# Tuning an antibody against a biotin/lipoyl-binding protein

The target, a biotin/lipoyl-binding protein from Bacillota: MIEVAAPRSGKIREIMVGVGDGVRHNQELLIIESPELSTLILAPETGVVERLYVTEGEQVKTGQLLAWIGISR

The starting antibody Fv: VH: EVQLQQSGAELVKPGASVKLSCTASGFTSTNLIMHWVKQRPEQGLEWIGRIKLHKNEIKYDPKFQGKATITADTSSNTAYLQLSSLTSEDTAVYYCARGYLAAYWGQGTTLTVSS VL: DIVLTQSQKFMSTSVGDRVSVTCKASQNVSELFAWYQQKPGQSPKALIYSITVRDSGVPDRFTGSGSGTDFTLTISNVQSEDLAEYFCQQANSYPWTFGGGTKLEIK

Backbone model:
Amino acid sequence: MIEVAAPRSGKIREIMVGVGDGVRHNQELLIIESPELSTLILAPETGVVERLYVTEGEQVKTGQLLAWIGISR
Amino acid sequence: EVQLQQSGAELVKPGASVKLSCTASGFTSTNLIMHWVKQRPEQGLEWIGRIKLHKNEIKYDPKFQGKATITADTSSNTAYLQLSSLTSEDTAVYYCARGYLAAYWGQGTTLTVSS
Amino acid sequence: DIVLTQSQKFMSTSVGDRVSVTCKASQNVSELFAWYQQKPGQSPKALIYSITVRDSGVPDRFTGSGSGTDFTLTISNVQSEDLAEYFCQQANSYPWTFGGGTKLEIK
């Protein structure tokens, strides 16, 4: 199980995956938008999205848990 | 892996309409994003728009509003591009692509509009 | 619309060389930026997205760099199969736009 955490604060601009989706290493998961920078969050490993802890429009802080990737596949 | 299968080549007359299709296979997704891109040799790649299939959320480049209509069938993971009032300017290869930054591309569909 | 300018339309190089393809955006595009390769007769293929991240199966001789408005695709140790057109793309602001392309010829 791999946790995906926010590398910086911002608003969840877009989520490109859902719970149960298979994802590949470096697949696009979501976008965090801040005033100076939009950050594309990528899957750290190939697996399945087991949990999503955020929704589009939600404000997040550095280190906040965004998703949980199951890697037993 | 992910596969994007596009419908076959079309030869149509000016003034007609055509509907192109693109079917995604290889996994289940609840947030499948499909793009349509037009390619002509002198114009390069032009983004037409995209749809989030399961949310039926669509965005267009304003240049294609009125020309292009993007729809989807979520049960088959298929996106459609309908082009209306066809002219010679619509002769092009049309690609579908998947991913926010269009990481996977279909094989392309050649549309020829000929008088 | 954000305009992406690839100032060199054609480039020529030799096997084993190092080349850089540049792309300049009219506005900041953050990390929402990608490079594509299109070989003759084929559909585009993603090479690099998020400025620096290679897509699966892309050789490590392809590297992306840059930030904000100035981006570079670098091909080290060029191989004959790298004969292609290379496009940049932004997805920071609608409509999403592509650069005009750079055709790489290999002698």
């Amino acid at each position: 199980m791999i946790e995906v955490a926010a590398p910086r604060s911002g608003k969840i601009r877009e989520i490109m995956v859902g719970v149960g989706d298979g994802v590949r290493h470096n697949q696009e998961l979501l976008i965090i938008e801040s005033p100076e920078l939009s950050t594309l969050i990528l899957a750290p490993e190939t697996g399945v999205v087991e949990r999503l802890y955020v929704t589009e429009g939600e404000q997040v802080k550095t280190g906040q848990l965004l998703a949980w990737i199951g890697i037993s596949r | 892996e992910v596969q994007l299968q596009q419908s076959g080549a079309e030869l149509v007359k000016p003034g007609a309409s055509v509907k192109l299709s693109c079917t995604a296979s290889g996994f289940t997704s609840t947030n499948l994003i499909m793009h349509w891109v037009k390619q002509r040799p002198e114009q390069g790649l032009e983004w037409i728009g995209r749809i989030k299939l399961h949310k039926n959320e669509i965005k267009y480049d304003p240049k294609f509003q009125g020309k292009a209509t993007i729809t989807a069938d979520t049960s088959s993971n298929t996106a459609y591009l309908q082009l209306s009032s066809l002219t010679s300017e619509d002769t092009a290869v049309y690609y579908c692509a998947r991913g926010y930054l269009a990481a996977y591309w279909g094989q392309g569909t050649t549309l020829t509009v000929s008088s | 619309d954000i305009v992406l300018t690839q100032s060199q339309k054609f480039m020529s190089t030799s096997v084993g060389d190092r080349v850089s393809v540049t792309c300049k955006a009219s506005q900041n595009v953050s990390e929402l930026f990608a490079w594509y390769q299109q070989k003759p007769g084929q559909s585009p293929k993603a090479l690099i997205y998020s400025i620096t991240v290679r897509d699966s199966g892309v050789p490590d001789r392809f590297t992306g760099s840059g930030s904000g408005t100035d981006f570079t695709l670098t091909i080290s140790n060029v191989q004959s199969e790298d004969l292609a057109e290379y496009f940049c793309q932004q997805a920071n602001s609608y409509p999403w736009t592509f650069g005009g392309g750079t055709k790489l010829e290999i002698k």

The Fv's heavy chain (HC) and light chain (LC) are each numbered sequentially. The HC faces target residues Arg13 to Val17, Asp21, Glu28, Ile31 and Glu56, while the LC reaches Arg13, Asn26, Ile31 and the stretch from Ser38 to Leu42. All structures and binding effects here come from computation, not measurement.

## 1. HC Glu57Arg

Problem: Is HC Glu57Arg a good idea or a bad idea for binding?

Solution: A good idea, as predicted affinity rises. In CDR-H2, Glu57 has no steady contact, whereas Arg57 forms a salt bridge with target Glu56. HC Arg50 also gains one with target Glu14. A positive charge probably suits this acidic patch. The mutant becomes the running best.

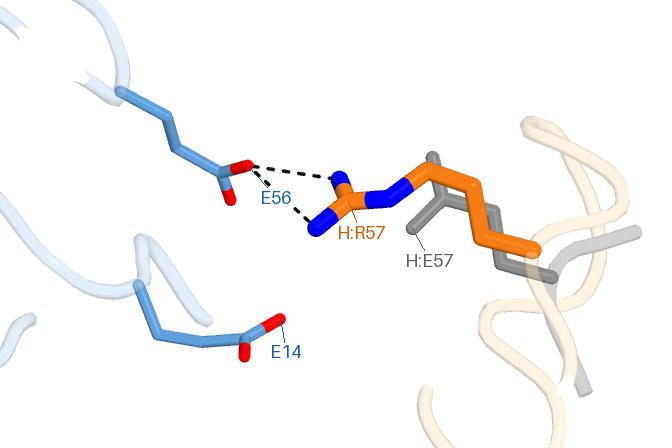
HC Glu57Arg with target Glu14 and Glu56, showing the old side chain in gray, the new in orange and the target's residues in blue. Throughout, dashed lines are the polar contacts of just the one model drawn; some don't hold up in repeat predictions, and the text doesn't count them.

## 2. HC Asn31Met, Tyr100Asp and Tyr104Gln

Problem: Would HC Asn31Met, Tyr100Asp and Tyr104Gln together mature affinity?

Solution: No, they sharply erode predicted affinity. In CDR-H1, Met31 loses the hydrogen bond to the target's Val17 backbone. In CDR-H3, Asp100 gives up a bond to target Arg13 and puts negative charge near target Glu14, while Gln104 loses a bond to target Arg24. This mutant alone cannot apportion the blame, and none of its replacements is kept.

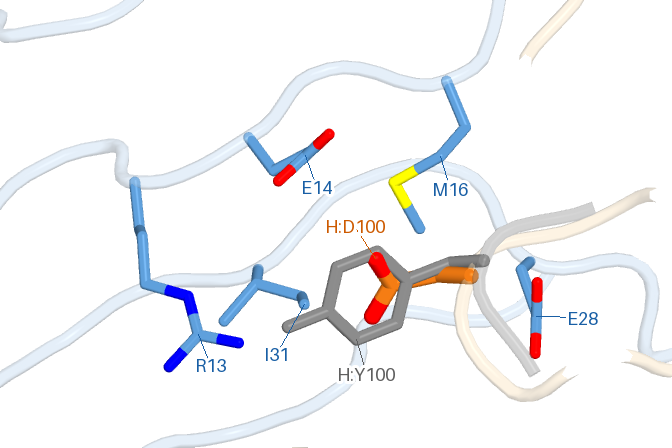
HC Tyr100Asp with target Arg13, Glu14, Met16, Glu28 and Ile31.

## 3. LC Ser56Ala

Problem: Following LC Ser56Ala, how does the binder compare with the running best?

Solution: It is predicted to bind comparably. Neither side chain at this CDR-L2 position steadily touches the target, so the hydroxyl seems dispensable. The running best stands.

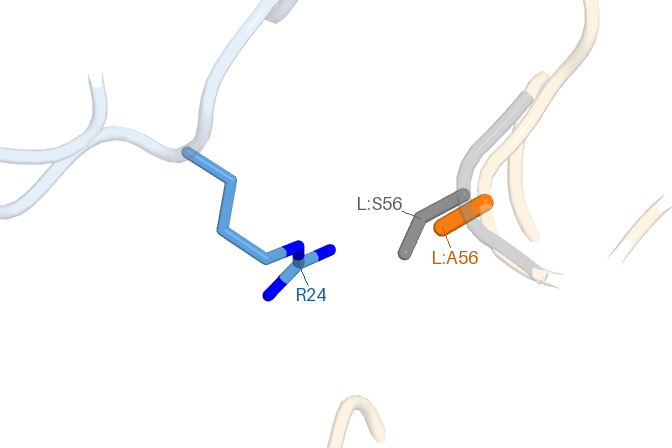
LC Ser56Ala with target Arg24.

## 4. LC Glu31Trp

Problem: How does LC Glu31Trp fare against the target?

Solution: Far worse, by prediction. Glu31 in CDR-L1 hydrogen-bonds to the backbone of target Leu40. With tryptophan, the complex cannot be modelled reliably, so the new contacts are unknown. The bulky ring may be unable to replace that polar link. Glu31 stays.

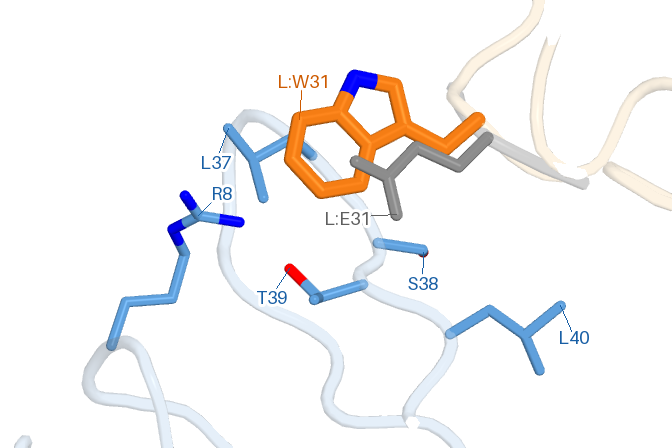
LC Glu31Trp with target Arg8, Leu37, Ser38, Thr39 and Leu40.

## 5. HC Gly99Asp

Problem: Assess whether HC Gly99Asp damages binding.

Solution: It does; predicted binding suffers. Gly99 in CDR-H3 only grazes target Glu28. Aspartate gains a salt bridge with target Arg24 but sits near the like-charged Glu28, and HC Lys52 loses its links to target Ile15 and Glu56. Here the costs apparently outweigh the new bridge, and Gly99 stays.

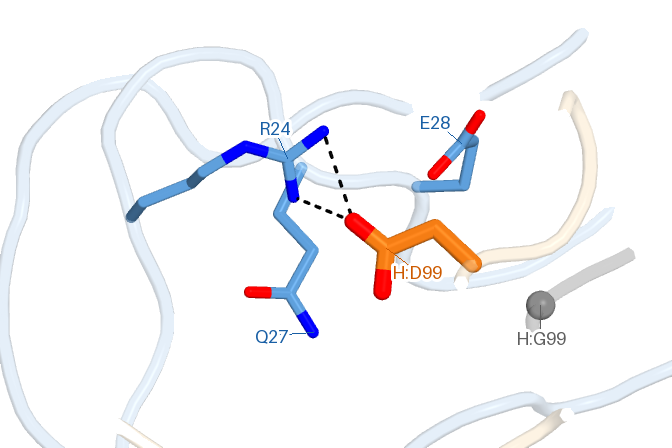
HC Gly99Asp with target Arg24, Gln27 and Glu28.

## 6. HC Thr28Phe, HC His54Asp and LC Glu31Gln

Problem: With HC Thr28Phe, HC His54Asp and LC Glu31Gln, does the binder hold the target more tightly or more loosely?

Solution: More loosely, the prediction says. Phe28 loses threonine's faint contact with target Asp21, and position 54 makes no steady contact either way. LC Gln31 merely brushes target Leu37 to Leu40, without glutamate's backbone hydrogen bond. That loss is a plausible cause, though it is not isolated. All three are discarded.

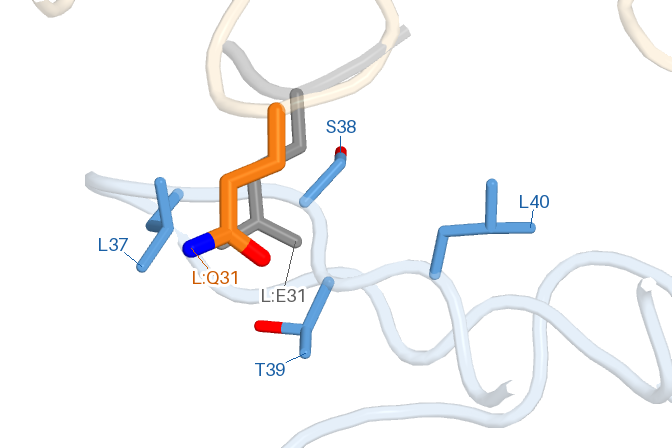
LC Glu31Gln with target Leu37, Ser38, Thr39 and Leu40.

## 7. LC Tyr49Asp

Problem: LC Tyr49Asp: good idea or bad idea?

Solution: Neither, really. Predicted binding holds steady. This framework tyrosine bonds to the target's Asn26 backbone and lies against Asn26 and Leu42. Aspartate instead rests against the like-charged target Glu28. A new backbone hydrogen bond from HC Ala102 to Glu28 may compensate. Tyr49 stays.

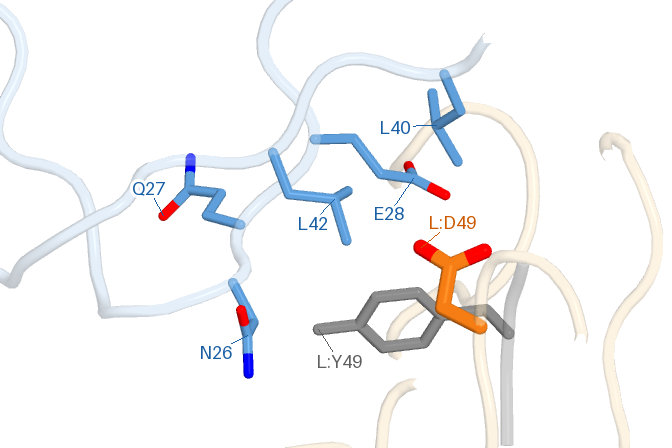
LC Tyr49Asp with target Asn26, Gln27, Glu28, Leu40 and Leu42.

## 8. HC Leu101Lys

Problem: Would HC Leu101Lys count as an affinity-maturing change?

Solution: No, predicted affinity falls steeply. Lysine keeps this CDR-H3 position's backbone bond to target Glu28, adds a bond to the target's Asn26 backbone and touches target Leu40. However, HC Lys52 loses its links to target Glu14 and Ile15. Accommodating lysine may disturb the wider fit, so more local contacts need not help. Leu101 stays.

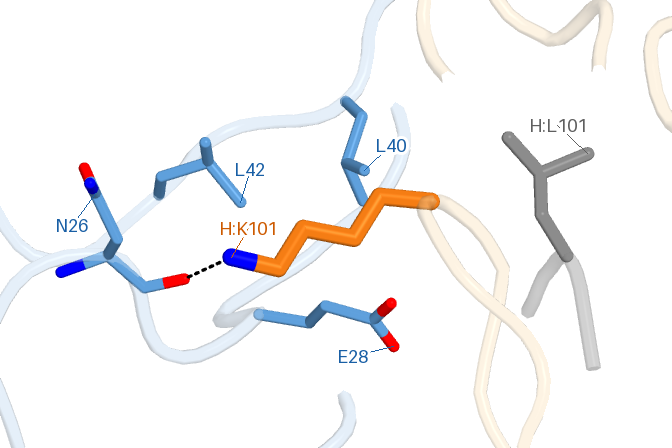
HC Leu101Lys with target Asn26, Glu28, Leu40 and Leu42, the old binder laid onto the new pose.

## 9. HC Arg57Met

Problem: After HC Arg57Met, how does binding compare with the running best?

Solution: It is predicted to be worse. Methionine loses the salt bridge with target Glu56 and makes no steady contact. HC Lys55 picks up Glu56, but HC Arg50 lets go of target Glu14. Arginine's advantage thus seems to go beyond removing the original acid, and it is retained.

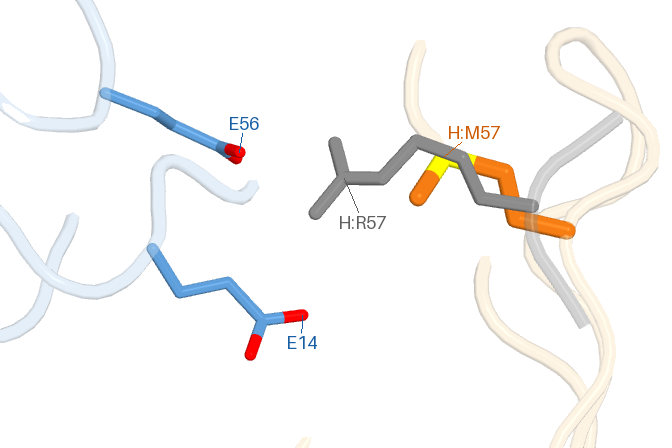
HC Arg57Met with target Glu14 and Glu56.

## 10. HC Asn31Ser, HC Tyr100His and LC Ser93Val

Problem: How does the mutant with HC Asn31Ser, HC Tyr100His and LC Ser93Val fare?

Solution: Far worse, as modelled. Ser31 keeps the bond to target Val17 but no longer lies against Ile15 or Met16. His100 hydrogen-bonds to target Glu14 instead of Arg13, and LC Val93 loses a faint contact with Arg13. Reduced packing may contribute, but the effects cannot be separated. None is kept.

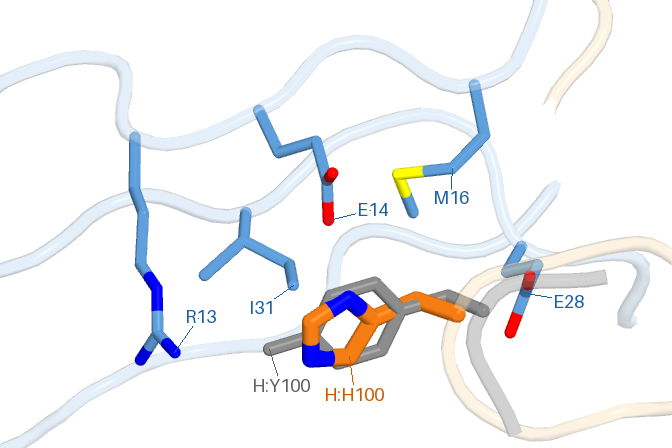
HC Tyr100His with target Arg13, Glu14, Met16, Glu28 and Ile31.

## 11. HC Lys52Met

Problem: Does HC Lys52Met damage binding?

Solution: It does, and the predicted loss is large. Lys52 in CDR-H2 forms salt bridges with target Glu14 and Glu56 and bonds to the target's Ile15 backbone. Methionine only rests against Glu14. It is of similar length but uncharged, which points to the ammonium group as the important part. Lys52 stays.

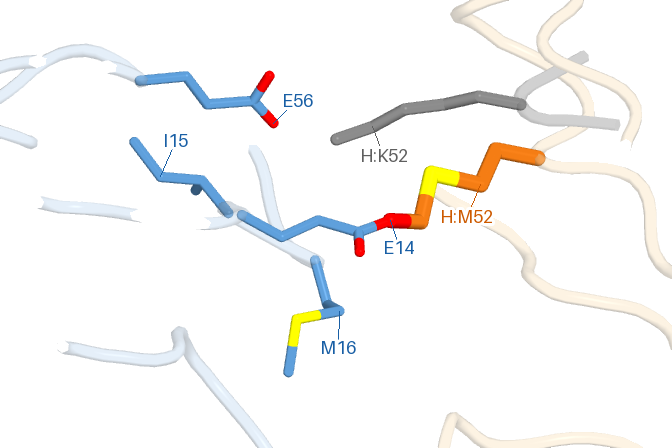
HC Lys52Met with target Glu14, Ile15, Met16 and Glu56.

## 12. HC Gly99Val

Problem: Does HC Gly99Val bind more tightly or more loosely than the running best?

Solution: More loosely, by prediction. Valine, like glycine, only skims target Glu28, so the local contacts do not explain the drop. Elsewhere, HC Lys52 loses its bond to the target's Ile15 backbone. Gly99 stays.

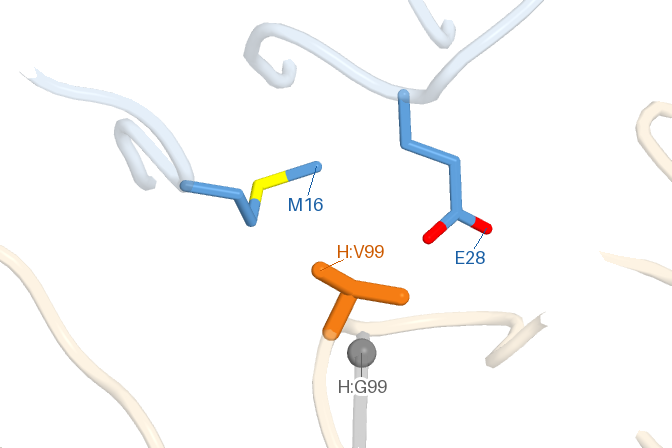
HC Gly99Val with target Met16 and Glu28.

## 13. HC Leu101Pro

Problem: Is HC Leu101Pro a good idea or a bad one?

Solution: A bad idea; predicted binding drops sharply. Leu101 bonds to target Glu28 through its backbone, while the proline mutant yields no dependable bound structure. Proline lacks a backbone NH and restricts loop shape, either of which could break that link. Leu101 stays.

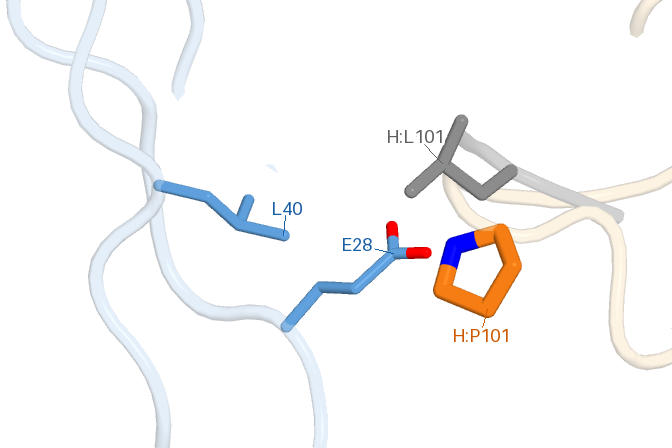
HC Leu101Pro with target Glu28 and Leu40.

## 14. HC Tyr100Asp

Problem: Would HC Tyr100Asp on its own mature affinity?

Solution: No, it erodes predicted affinity. Aspartate keeps the backbone bond to target Glu28 and contact with target Ile31. It loses tyrosine's bond to Arg13 and packing against Glu14 and Met16, and brings like charge near Glu14. A small acid seems a poor substitute for the ring. Mutant 2 fares worse still, suggesting its other replacements add to the cost. Tyr100 stays.

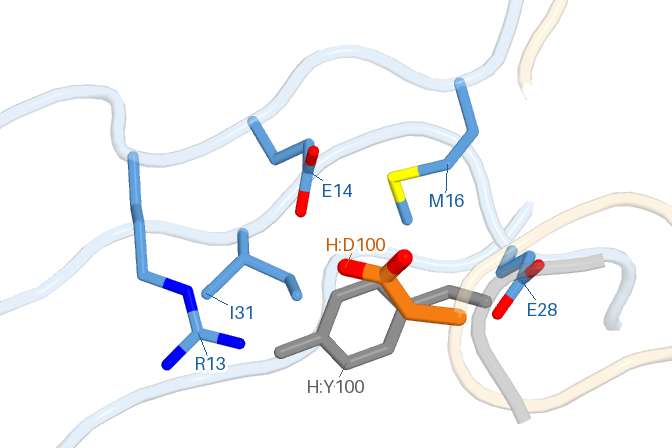
HC Tyr100Asp with target Arg13, Glu14, Met16, Glu28 and Ile31.

## 15. HC Asn31Val

Problem: Following HC Asn31Val, how does the binder compare with the running best?

Solution: It is predicted to bind better. Valine gives up the bond to the target's Val17 backbone and contact with Ile15, but still sits against Met16 and Val17, a pair that plausibly suits a compact nonpolar side chain. Hydrogen bonds also appear from HC Thr30 to target Asp21, HC Ala102 to target Glu28 and LC Ala91 to target Arg13. This mutant becomes the running best.

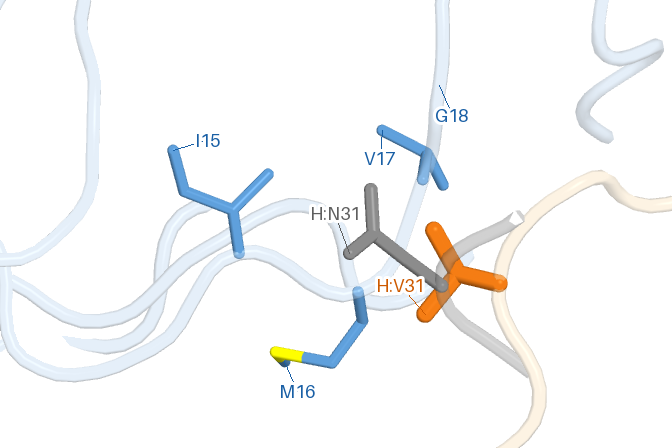
HC Asn31Val with target Ile15, Met16, Val17 and Gly18.

## 16. HC Gly99Asp

Problem: With HC Val31 in place, how does HC Gly99Asp fare?

Solution: It is predicted to fare worse. Gly99 has no steady contact, while aspartate brings its charge near target Glu28, this time without bridging to Arg24. The backbone bonds from HC Ala102 and LC Ala91 disappear. Repulsion may contribute in this setting, and the running best stands.

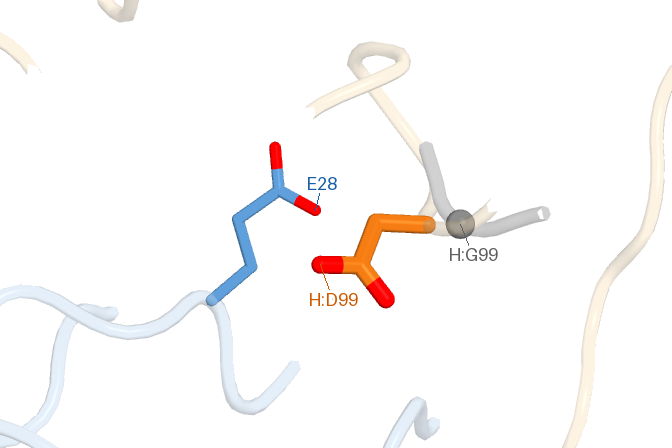
HC Gly99Asp with target Glu28.

## 17. HC Gly99Asp, Ala102Leu and Ala103Leu

Problem: Assess whether HC Gly99Asp, Ala102Leu and Ala103Leu together damage binding.

Solution: They don't; predicted binding improves. Asp99 still lies near target Glu28, Leu102 loses alanine's backbone bond to it, and Leu103 only just reaches it. These contacts do not explain the gain. Since Asp99 alone lowers predicted affinity, the leucines, singly or together, appear to make the difference, perhaps by reshaping CDR-H3. All three are carried forward.

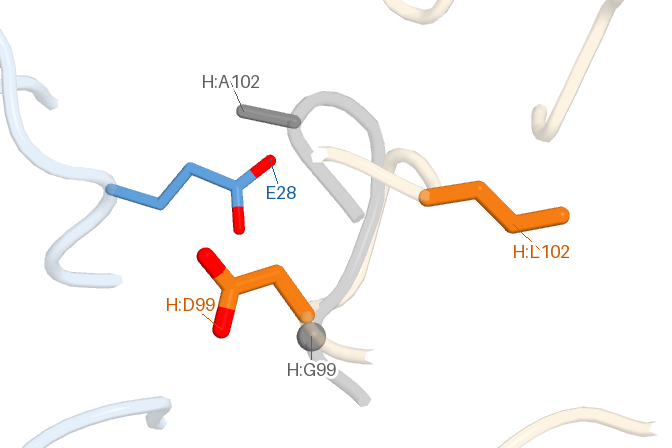
HC Gly99Asp and Ala102Leu with target Glu28.

## What this target wants

The best design overall is mutant 17: VH: EVQLQQSGAELVKPGASVKLSCTASGFTSTVLIMHWVKQRPEQGLEWIGRIKLHKNRIKYDPKFQGKATITADTSSNTAYLQLSSLTSEDTAVYYCARDYLLLYWGQGTTLTVSS VL: DIVLTQSQKFMSTSVGDRVSVTCKASQNVSELFAWYQQKPGQSPKALIYSITVRDSGVPDRFTGSGSGTDFTLTISNVQSEDLAEYFCQQANSYPWTFGGGTKLEIK

It carries HC Asn31Val, Glu57Arg, Gly99Asp, Ala102Leu and Ala103Leu. It is predicted to bind far better than the starting antibody, with a confidently modelled interface.

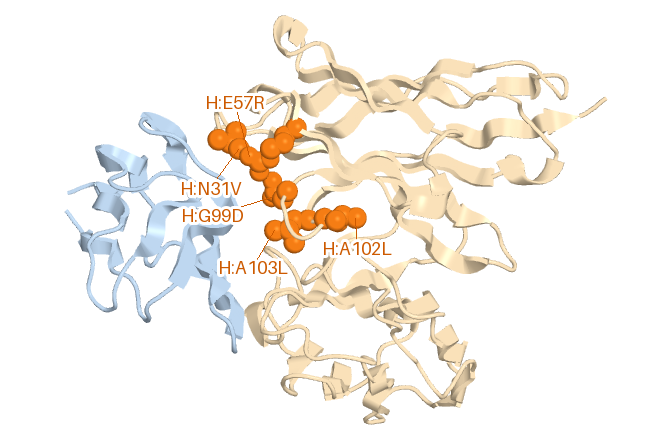
The whole final complex, with the target in pale blue, the binder in pale orange and the side chains that differ from the start as orange spheres.

The predictions favor positive charge facing target Glu14 and Glu56, supplied by HC Lys52 and Arg57 with support from Arg50. They favor compact, nonpolar valine at HC 31 against target Met16 and Val17, and tyrosine at HC 100, spanning target Arg13, Glu14, Met16 and Ile31. HC Tyr100 and Leu101 hold target Glu28 through their backbones, and LC Glu31 supplies a polar link to the target's Leu40 backbone. LC 49 and 56 tolerate the replacements tried.

The predictions disfavor methionine in place of HC Lys52 or Arg57, aspartate at HC 100, lysine or proline at HC 101, and tryptophan at LC 31. At HC 99, they disfavor valine or aspartate alone, and accept aspartate only in the mutant that also has leucines at 102 and 103, so that loop is best judged as a whole.